Researcher: The target is an XRE family transcriptional regulator from Eubacteriales.

Target sequence: MAKPLAPDGTKNLAGSRIRALRKARGLSQEELMRDLQLRGFDSERGVIKRMENGTRFVCDTELKIIAEYFGVSYDFLIEGEEEE

Starting antibody Fv, numbered sequentially along each chain: VH: QVQLLESGGKLVKPGGSLRLSCAASGFIFRDYAMIWIRQAPGKGLEWISYIYPFIRKTIYADSLMGRFTISRDNAKNSLYLQMNSLRTEDTAVYYCAREGVSTDPDISADIGLDHWGQGTLVTVSS VL: DIVMTQSPLSLPVTPGEPASISCRSSQSLLDNDGYILLEWYLQKPGQSPQLLIYLVSNRFSGVPDRFSGSGSGTDFTLKISRVEAEDAGVYYCMQGVQGPYTFGGGTKVEIK

Predicted starting complex, target first:
């Protein structure tokens, strides 16, 4: 069966933006995972690494938690950028 | 193929202003952090500034804070450096560079400045 | 600011012989995720710099295996096992862990 990949060959569209947001706030991947888990993110060790580098799918329920945590829109996470 | 092309370097007088441009092609420009680096004649490399992809955040070398401003226009695939209050010690070749992104599933760190432009010469002299 | 100190400043080398370049940082280059953000660049005469090594020891695409990087803590080394004429130029280390990012002062490798 063919795997449904993003156009760049990765498993998600949001990972690079999650990484930019996390780095800009000075968070480690472990710190981000902990903060997201407090908001209902139910995930294994290493999930942030795999989301950010595009080797893990990110589902819509996860995108919702991430968007709320960072205070950004879903459009931003998928293909947007911050406005002035 | 990734290409970066700097332009705008010229002779300017001390106290003047100059805007450098870097035209990018061969990659999705908006997805990458971009950097300016300079090299005075006969001297080493000096990192100047960094601009994040996606977010409105920039970092500057301490010695240059306040006089230079990095910016980008993702619609034009262009990076800029606005230089004000120029001094003779700002004479240098100015390079733009791209911060690489790893495709290795085992690496989640940035891989350094993987592509550089050819540089543009700024000369500050009376 | 993290100060990056390179030695030697100049390194004349006979072709076919090994070369070793040292870089020392004023503080740890370990990032929050456990990566050590130390890079090596080569600037050949008349050219723009090019990435050689990232994350202490990873060779960038197309870099010959005669180049190797090592180090820990604040002490890092770039080695060339058998120097070739095309290896002439100035070598720079750089830290990417803390803005403002900083380069070492450079080591000029000359072929005798």
């Amino acid at each position: 069966m063919a795997k449904p990949l993003a156009p760049d060959g990765t498993k998600n569209l949001a990972g690079s933006r999650i990484r930019a947001l996390r780095k800009a706030r000075g968070l480690s991947q472990e710190e981000l995972m902990r903060d997201l888990q407090l908001r209902g993110f139910d995930s294994e060790r290493g999930v942030i690494k795999r989301m950010e580098n595009g080797t893990r799918f990110v589902c819509d329920t996860e995108l919702k938690i991430i968007a709320e945590y960072f205070g950004v829109s879903y459009d931003f996470l998928i293909e947007g950028e911050e406005e002035e | 193929q990734v290409q970066l092309l700097e332009s705008g370097g010229k002779l300017v007088k001390p106290g003047g202003s100059l805007r450098l441009s870097c035209a990018a092609s061969g990659f999705i420009f908006r997805d990458y952090a971009m950097i300016w680096i300079r090299q005075a004649p006969g001297k080493g490399l000096e990192w100047i500034s960094y601009i994040y992809p996606f977010i409105r955040k920039t970092i500057y070398a301490d010695s240059l804070m306040g006089r230079f401003t990095i910016s980008r226009d993702n619609a034009k695939n262009s990076l800029y450096l606005q230089m004000n209050s120029l001094r003779t010690e700002d004479t240098a070749v100015y390079y733009c560079a791209r911060e690489g992104v790893s495709t290795d599933p085992d690496i989640s760190a940035d891989i350094g400045l993987d592509h550089w432009g050819q540089g543009t010469l700024v000369t500050v002299s009376s | 600011d993290i100060v990056m100190t390179q030695s030697p400043l100049s390194l004349p080398v006979t072709p076919g012989e090994p070369a070793s370049i040292s870089c020392r940082s004023s503080q740890s280059l370990l990032d929050n995720d456990g990566y050590i953000l130390l890079e090596w660049y080569l600037q050949k005469p008349g050219q723009s710099p090019q990435l050689l090594i990232y994350l202490v020891s990873n060779r960038f695409s197309g870099v010959p295996d005669r180049f190797s990087g090592s180090g820990s803590g604040t002490d890092f080394t770039l080695k060339i096992s058998r120097v070739e004429a095309e290896d002439a130029g100035v070598y720079y280390c750089m830290q990417g862990v803390q803005g403002p990012y900083t380069f070492g002062g450079g080591t000029k490798v000359e072929i005798k």

Modeller: Every structure and outcome here is a computed prediction, and none is a laboratory measurement.

Researcher: The first trial puts aspartate in place of VH Ile107, in CDR-H3. True or false: it is predicted to bind less tightly than the starting design, our template.

Modeller: True, predicted binding is weaker. Ile107 only grazes the target's Asn53, and with aspartate the antibody has no reliable placement. So light a contact explains little, though another acid may suit this already acidic loop poorly. The template stays.

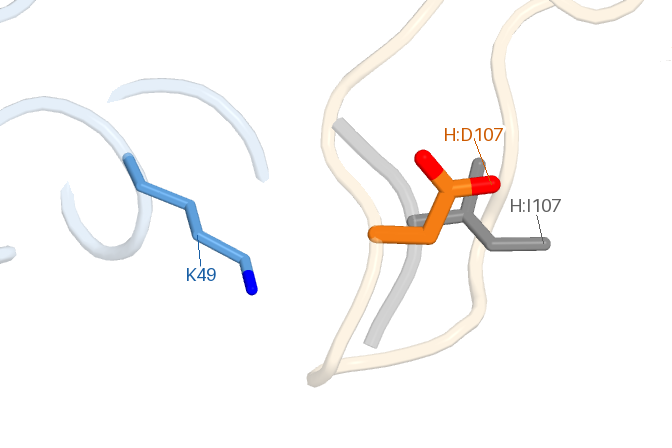
Aspartate in place of VH Ile107 near target Lys49, with the old side chain gray, the new one orange and target residues blue. Throughout, dashed lines are the polar contacts of just the one model drawn; the text follows the consensus of the predictions, so the two can differ.

Researcher: How does isoleucine in place of VH Tyr52, together with arginine in place of VL Asp33, fare against the template?

Modeller: Far worse, by prediction. Tyr52, in CDR-H2, rests against the target's Lys23 and Ala24. Asp33, in CDR-L1, forms a salt bridge with target Arg22, lies against Ser28 and Gln29, and hydrogen-bonds to the Gln29 backbone. The variant has no dependable binding mode. Losing the ring or reversing the charge could each be responsible, and neither edit is kept.

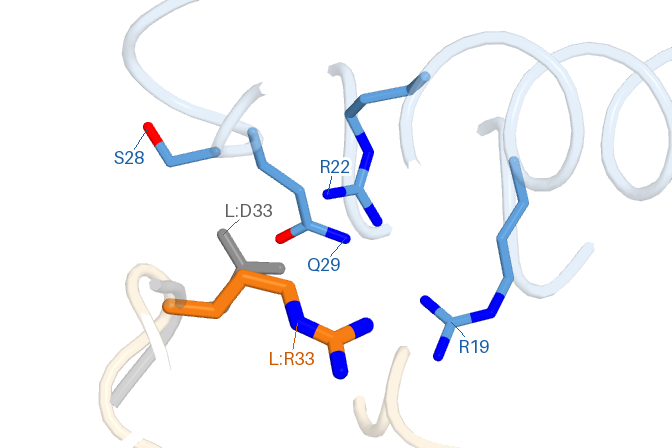
Arginine in place of VL Asp33, laid onto the earlier pose, with target Arg19, Arg22, Ser28 and Gln29.

Researcher: Would you expect tyrosine in place of VH Ser108 to destabilise the complex?

Modeller: Yes, the complex is likely destabilised. Ser108, in CDR-H3, sits against the target's Lys49 and hydrogen-bonds through its backbone to Arg19. With tyrosine the docking becomes uncertain, perhaps because a large ring cannot fit where the loop runs so close to the target. Serine stays.

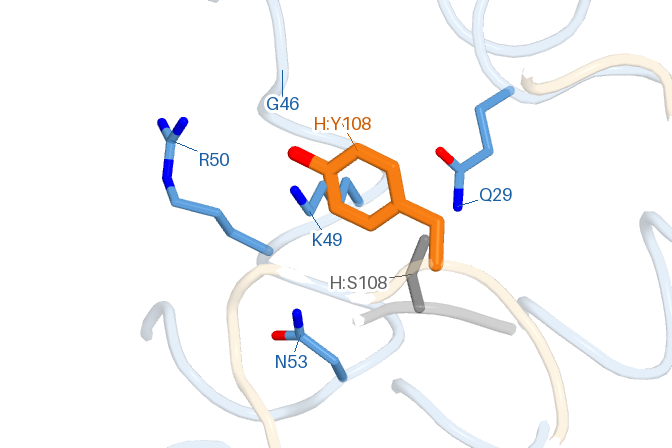
Tyrosine in place of VH Ser108, laid onto the earlier pose, with target Gln29, Lys49, Arg50 and Asn53.

Researcher: How would asparagine in place of VH Tyr50 change the interaction?

Modeller: It is predicted to weaken it greatly. Tyr50, in CDR-H2, makes only glancing contact with the target's Lys23, yet the asparagine variant finds no convincing orientation. That contact hardly accounts for the loss, so the ring may instead support the neighbouring loops. The edit is dropped.

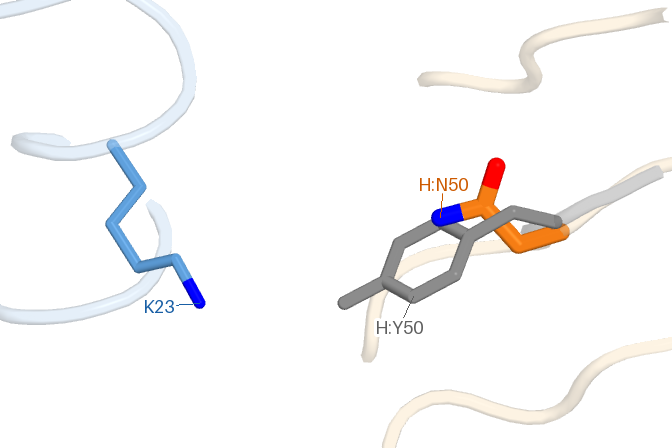
Asparagine in place of VH Tyr50, with target Lys23.

Researcher: What does phenylalanine in place of VH Tyr52 do to predicted affinity?

Modeller: It raises it. Phenylalanine rests against the target's Lys23 and Ala24 just as tyrosine does, while VL Asn32 loses its hydrogen bond to the backbone of target Gly26. The contacts show no clear reason for the gain. Plausibly, a ring without a hydroxyl better suits alanine's methyl group and lysine's hydrocarbon stem. This becomes the template.

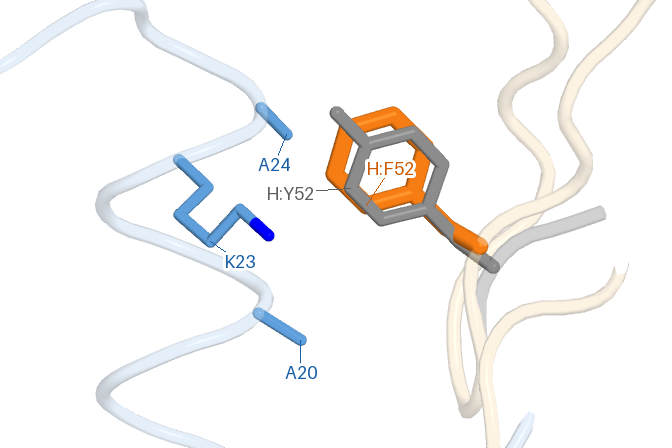
Phenylalanine in place of VH Tyr52, with target Ala20, Lys23 and Ala24.

Researcher: Is tyrosine in place of VL Asp33 something I'd regret ordering, binding-wise?

Modeller: Probably, as predicted binding gets much worse. In this template Asp33 nestles against the target's Ser28 and Gln29 and hydrogen-bonds to the backbone of Gln29 and Glu30, despite Glu30's like charge. With tyrosine, no trustworthy complex emerges. A short carboxylate is good at accepting hydrogen bonds from backbone at the start of a helix, which a bulky ring probably cannot imitate. Aspartate stays.

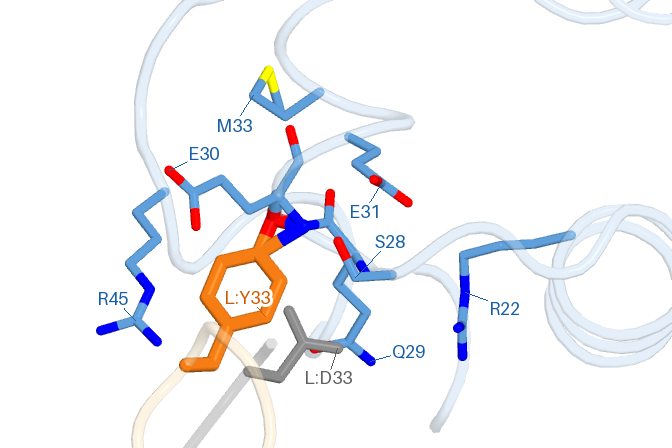
Tyrosine in place of VL Asp33, with target Arg22, Ser28, Gln29, Glu30 and Glu31.

Researcher: True or false: tryptophan in place of VH Glu99 gives weaker predicted binding than the template.

Modeller: True, much weaker. Glu99, at the base of CDR-H3, forms a salt bridge with the target's Lys23. Tryptophan removes the charge and adds bulk, either of which could explain why the variant has no settled position on the target. The template is unchanged.

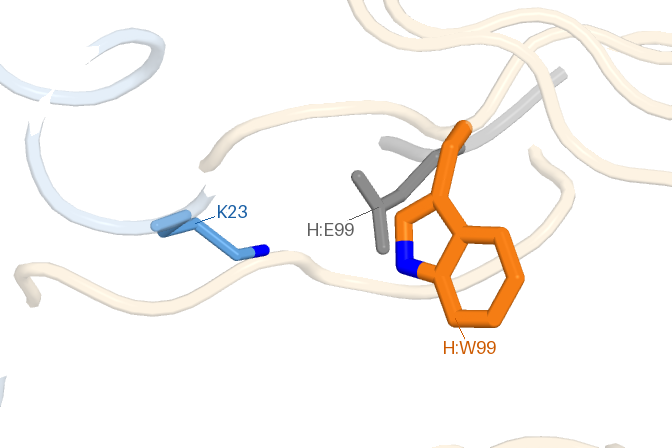
Tryptophan in place of VH Glu99, with target Lys23.

Researcher: How does tryptophan in place of VH Lys57 fare?

Modeller: Much worse, in the predictions. Lys57, in CDR-H2, lies against the target's Ala24 and hydrogen-bonds to its backbone. With tryptophan the arrangement of the complex is unresolved. A flexible amine can reach a carbonyl at the end of a helix, whereas a rigid indole probably struggles to. Lysine stays.

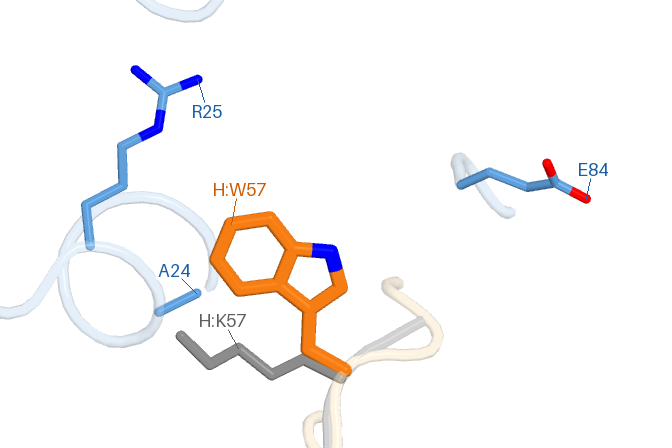
Tryptophan in place of VH Lys57, with target Ala24, Arg25 and Glu84.

Researcher: Would you expect arginine in place of VH Asp106, with threonine in place of VL Asp33, to destabilise the complex?

Modeller: Yes, it is likely destabilised severely. Asp106 only brushes the target's Lys49, while Asp33 holds the backbone of target Gln29 and Glu30. The variant cannot be placed with confidence. Arginine might repel Lys49, and threonine might lose those backbone bonds, but their effects cannot be separated. Both are discarded.

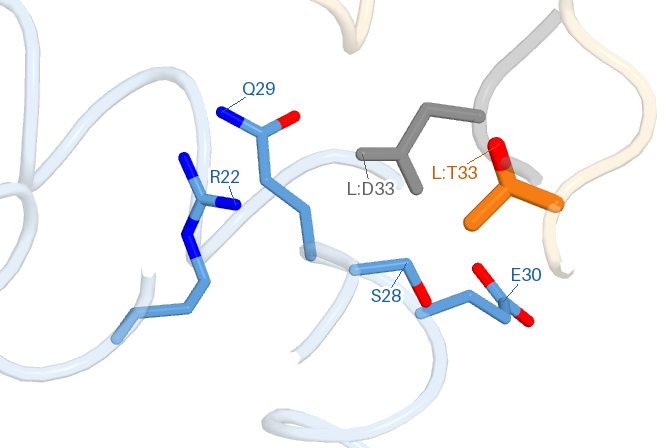
Threonine in place of VL Asp33, with target Arg22, Ser28, Gln29 and Glu30.

Researcher: How would serine in place of VH Ala109, plus lysine in place of VL Asp31, change the interaction?

Modeller: They are predicted to strengthen it. Ala109 scarcely reaches the target's Arg19, whereas serine hydrogen-bonds to Arg19 and Gln29, and its backbone also engages Arg19. VL Asp31 has no persistent contact, while lysine skims target Gly26, Ser28 and Glu31. Elsewhere, VH Val101 settles against Arg19 and VH Asp31 nears the like-charged target Asp8. VH Pro105 loses its hydrogen bond to Asn53, and VH Ser108 its bonds to Arg19 and Gln29. The added hydroxyl and the positive charge near Glu31 could both help, so neither gets sole credit. Both enter the template.

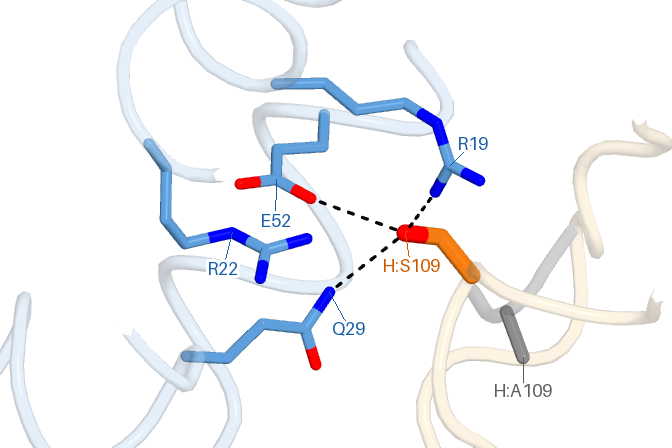
Serine in place of VH Ala109, with target Arg19, Arg22, Gln29 and Glu52.

Researcher: What does serine in place of the new VL Lys31 do to predicted affinity?

Modeller: It lowers it. Lysine's light contacts with the target's Gly26, Ser28 and Glu31 disappear, and serine makes no lasting ones, although VH Ser108 regains its bond to target Gln29. This suggests that lysine's reach or charge is useful beside Glu31. Lysine stays.

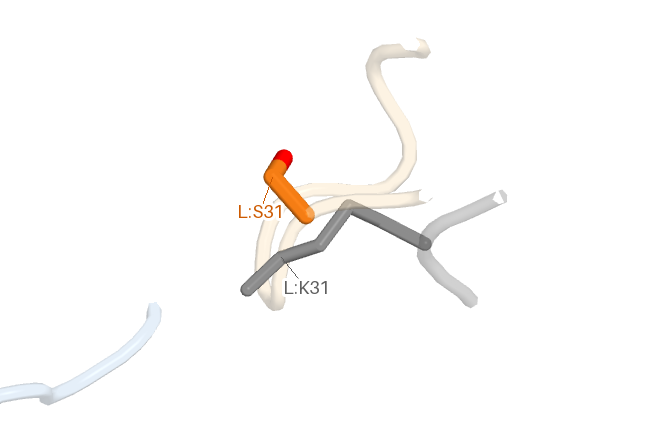
Serine in place of VL Lys31, with the old binder laid onto the new pose and no target residue near enough to draw.

Researcher: Going by predicted binding, would I regret ordering lysine in place of VH Gly100?

Modeller: Probably, since binding is expected to get far worse. The Gly100 backbone hydrogen-bonds to the target's Arg19. Lysine keeps no stable contact, and VH Phe54 loses touch with target Glu81. CDR-H3 may need glycine's small size or flexibility here, and a positive charge is a poor neighbour for arginine. The template keeps glycine.

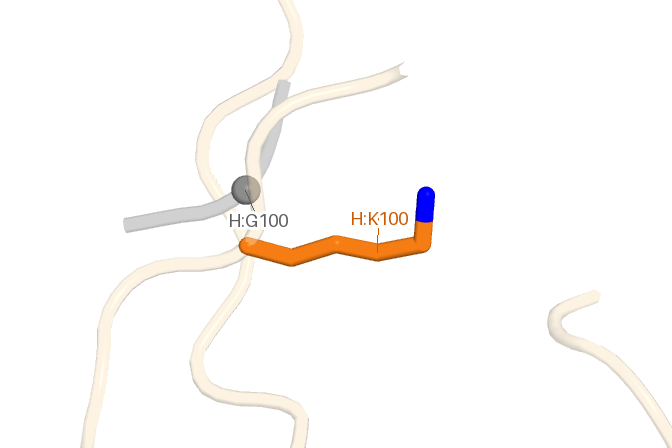
Lysine in place of VH Gly100, with no target residue near enough to draw.

Researcher: True or false: with glycine in place of VH Ser102, predicted binding is less tight than the template's.

Modeller: False, it is predicted to be tighter. Both residues only graze the target's Asn53. VH Ser108 regains its hydrogen bond to target Gln29, but it also does so in the VL Ser31 variant, so that is an incomplete explanation. Glycine may let CDR-H3 bend more comfortably. It joins the template.

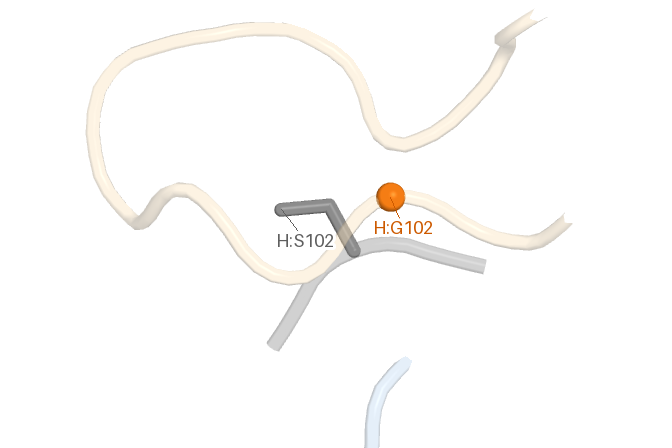
Glycine in place of VH Ser102, with no target residue near enough to draw.

Researcher: How does phenylalanine in place of VL Tyr35 fare?

Modeller: Worse, by prediction. This CDR-L1 ring trades contact with the target's Ser28 for Lys49. VH Ser109 loses its backbone bond to target Arg19, and VL Lys31 loses the salt bridge it makes with target Glu31 in this template. There are gains, including VH Arg30 pairing with target Glu81, VH Pro105 meeting Arg50 and VL Asn32 bonding to Glu31, but they apparently fall short. The hydroxyl may help keep the ring in position, and tyrosine stays.

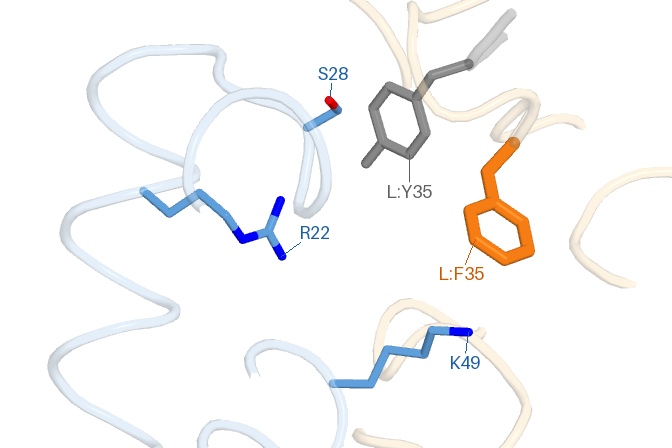
Phenylalanine in place of VL Tyr35, with target Arg22, Ser28 and Lys49.

Researcher: Would you expect aspartate in place of VH Pro105 to destabilise the complex?

Modeller: No, the complex is likely stabilised. Proline just brushes the target's Lys49, and aspartate makes no steady contact itself. Its neighbour VH Asp104, however, now lies against target Arg50, hydrogen-bonds to Asn53 and engages Lys49 through its backbone. Removing proline's constraint may let the loop reach this basic patch, where extra negative charge could also help. This becomes the template.

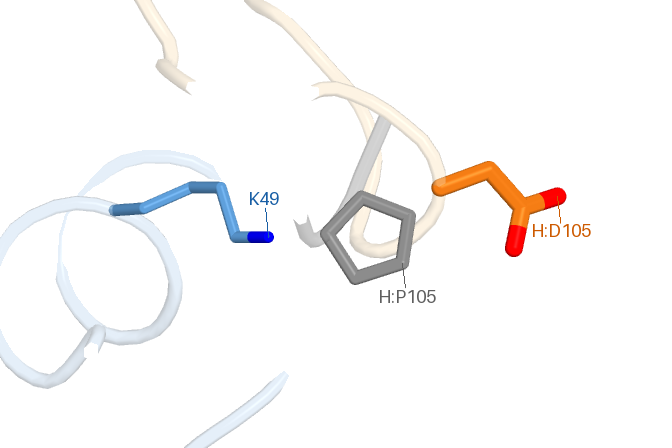
Aspartate in place of VH Pro105, with target Lys49.

Researcher: How would glutamate in place of VH Tyr50, with asparagine in place of VH Phe54, change the interaction?

Modeller: They are predicted to weaken it sharply. Tyr50 has only marginal contact with the target's Lys23. Phe54 is seated among target Ser16, Arg17, Phe76 and Glu81, with a backbone-to-backbone hydrogen bond to Glu82. The variant has no credible docking. Both edits remove an aromatic ring, and the earlier Tyr50 edit is costly alone, so Phe54's share is unknown. Neither is kept.

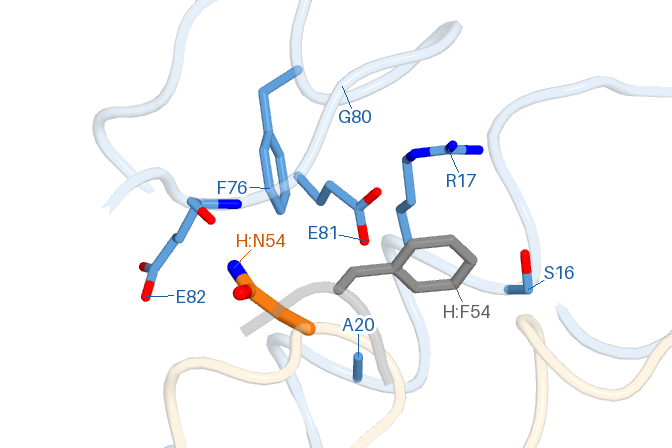
Asparagine in place of VH Phe54, laid onto the earlier pose, with target Ser16, Arg17, Phe76, Glu81 and Glu82.

Researcher: Which design comes out best overall?

Modeller: The one carrying VH Phe52, Gly102, Asp105 and Ser109 with VL Lys31. It is predicted to bind far better than the start, with a confidently modelled interface.

Its sequence: VH: QVQLLESGGKLVKPGGSLRLSCAASGFIFRDYAMIWIRQAPGKGLEWISYIFPFIRKTIYADSLMGRFTISRDNAKNSLYLQMNSLRTEDTAVYYCAREGVGTDDDISSDIGLDHWGQGTLVTVSS VL: DIVMTQSPLSLPVTPGEPASISCRSSQSLLKNDGYILLEWYLQKPGQSPQLLIYLVSNRFSGVPDRFSGSGSGTDFTLKISRVEAEDAGVYYCMQGVQGPYTFGGGTKVEIK

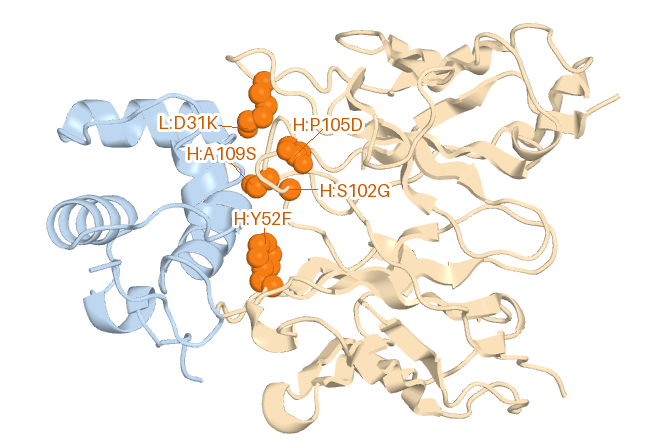
The whole final complex, with the target pale blue, the binder pale orange and side chains that differ from the start as orange spheres.

Researcher: What does this target want from a binder?

Modeller: The predictions favor acids and small polar groups facing its Arg19, Arg22 and Lys23. VH Glu99 and Asp110 supply salt bridges there, and VH Ser109 adds hydrogen bonds that extend to target Gln29 and Glu52. CDR-H3 does best with small residues at 100, 102 and 108, and with aspartate rather than proline at 105, which seems to bring VH Asp104 to target Lys49, Arg50 and Asn53.

Along target Ser16 to Ala24 and at Phe76, the modelled interface rests on hydrophobic VH Phe52, Phe54 and Ile55. At its edges, VH Arg56 pairs with target Glu84, VH Lys57 bonds to the Ala24 backbone, and VL Lys31 pairs with target Glu31. VL Asp33 and Tyr35 are favored beside target Ser28.

The predictions argue against large rings at VH 57, 99 and 108 or VL 33, lysine at VH 100, and removing VL Tyr35's hydroxyl. They also discourage swapping VH Tyr50 or Ile107 for smaller polar residues, even though both hardly meet the target.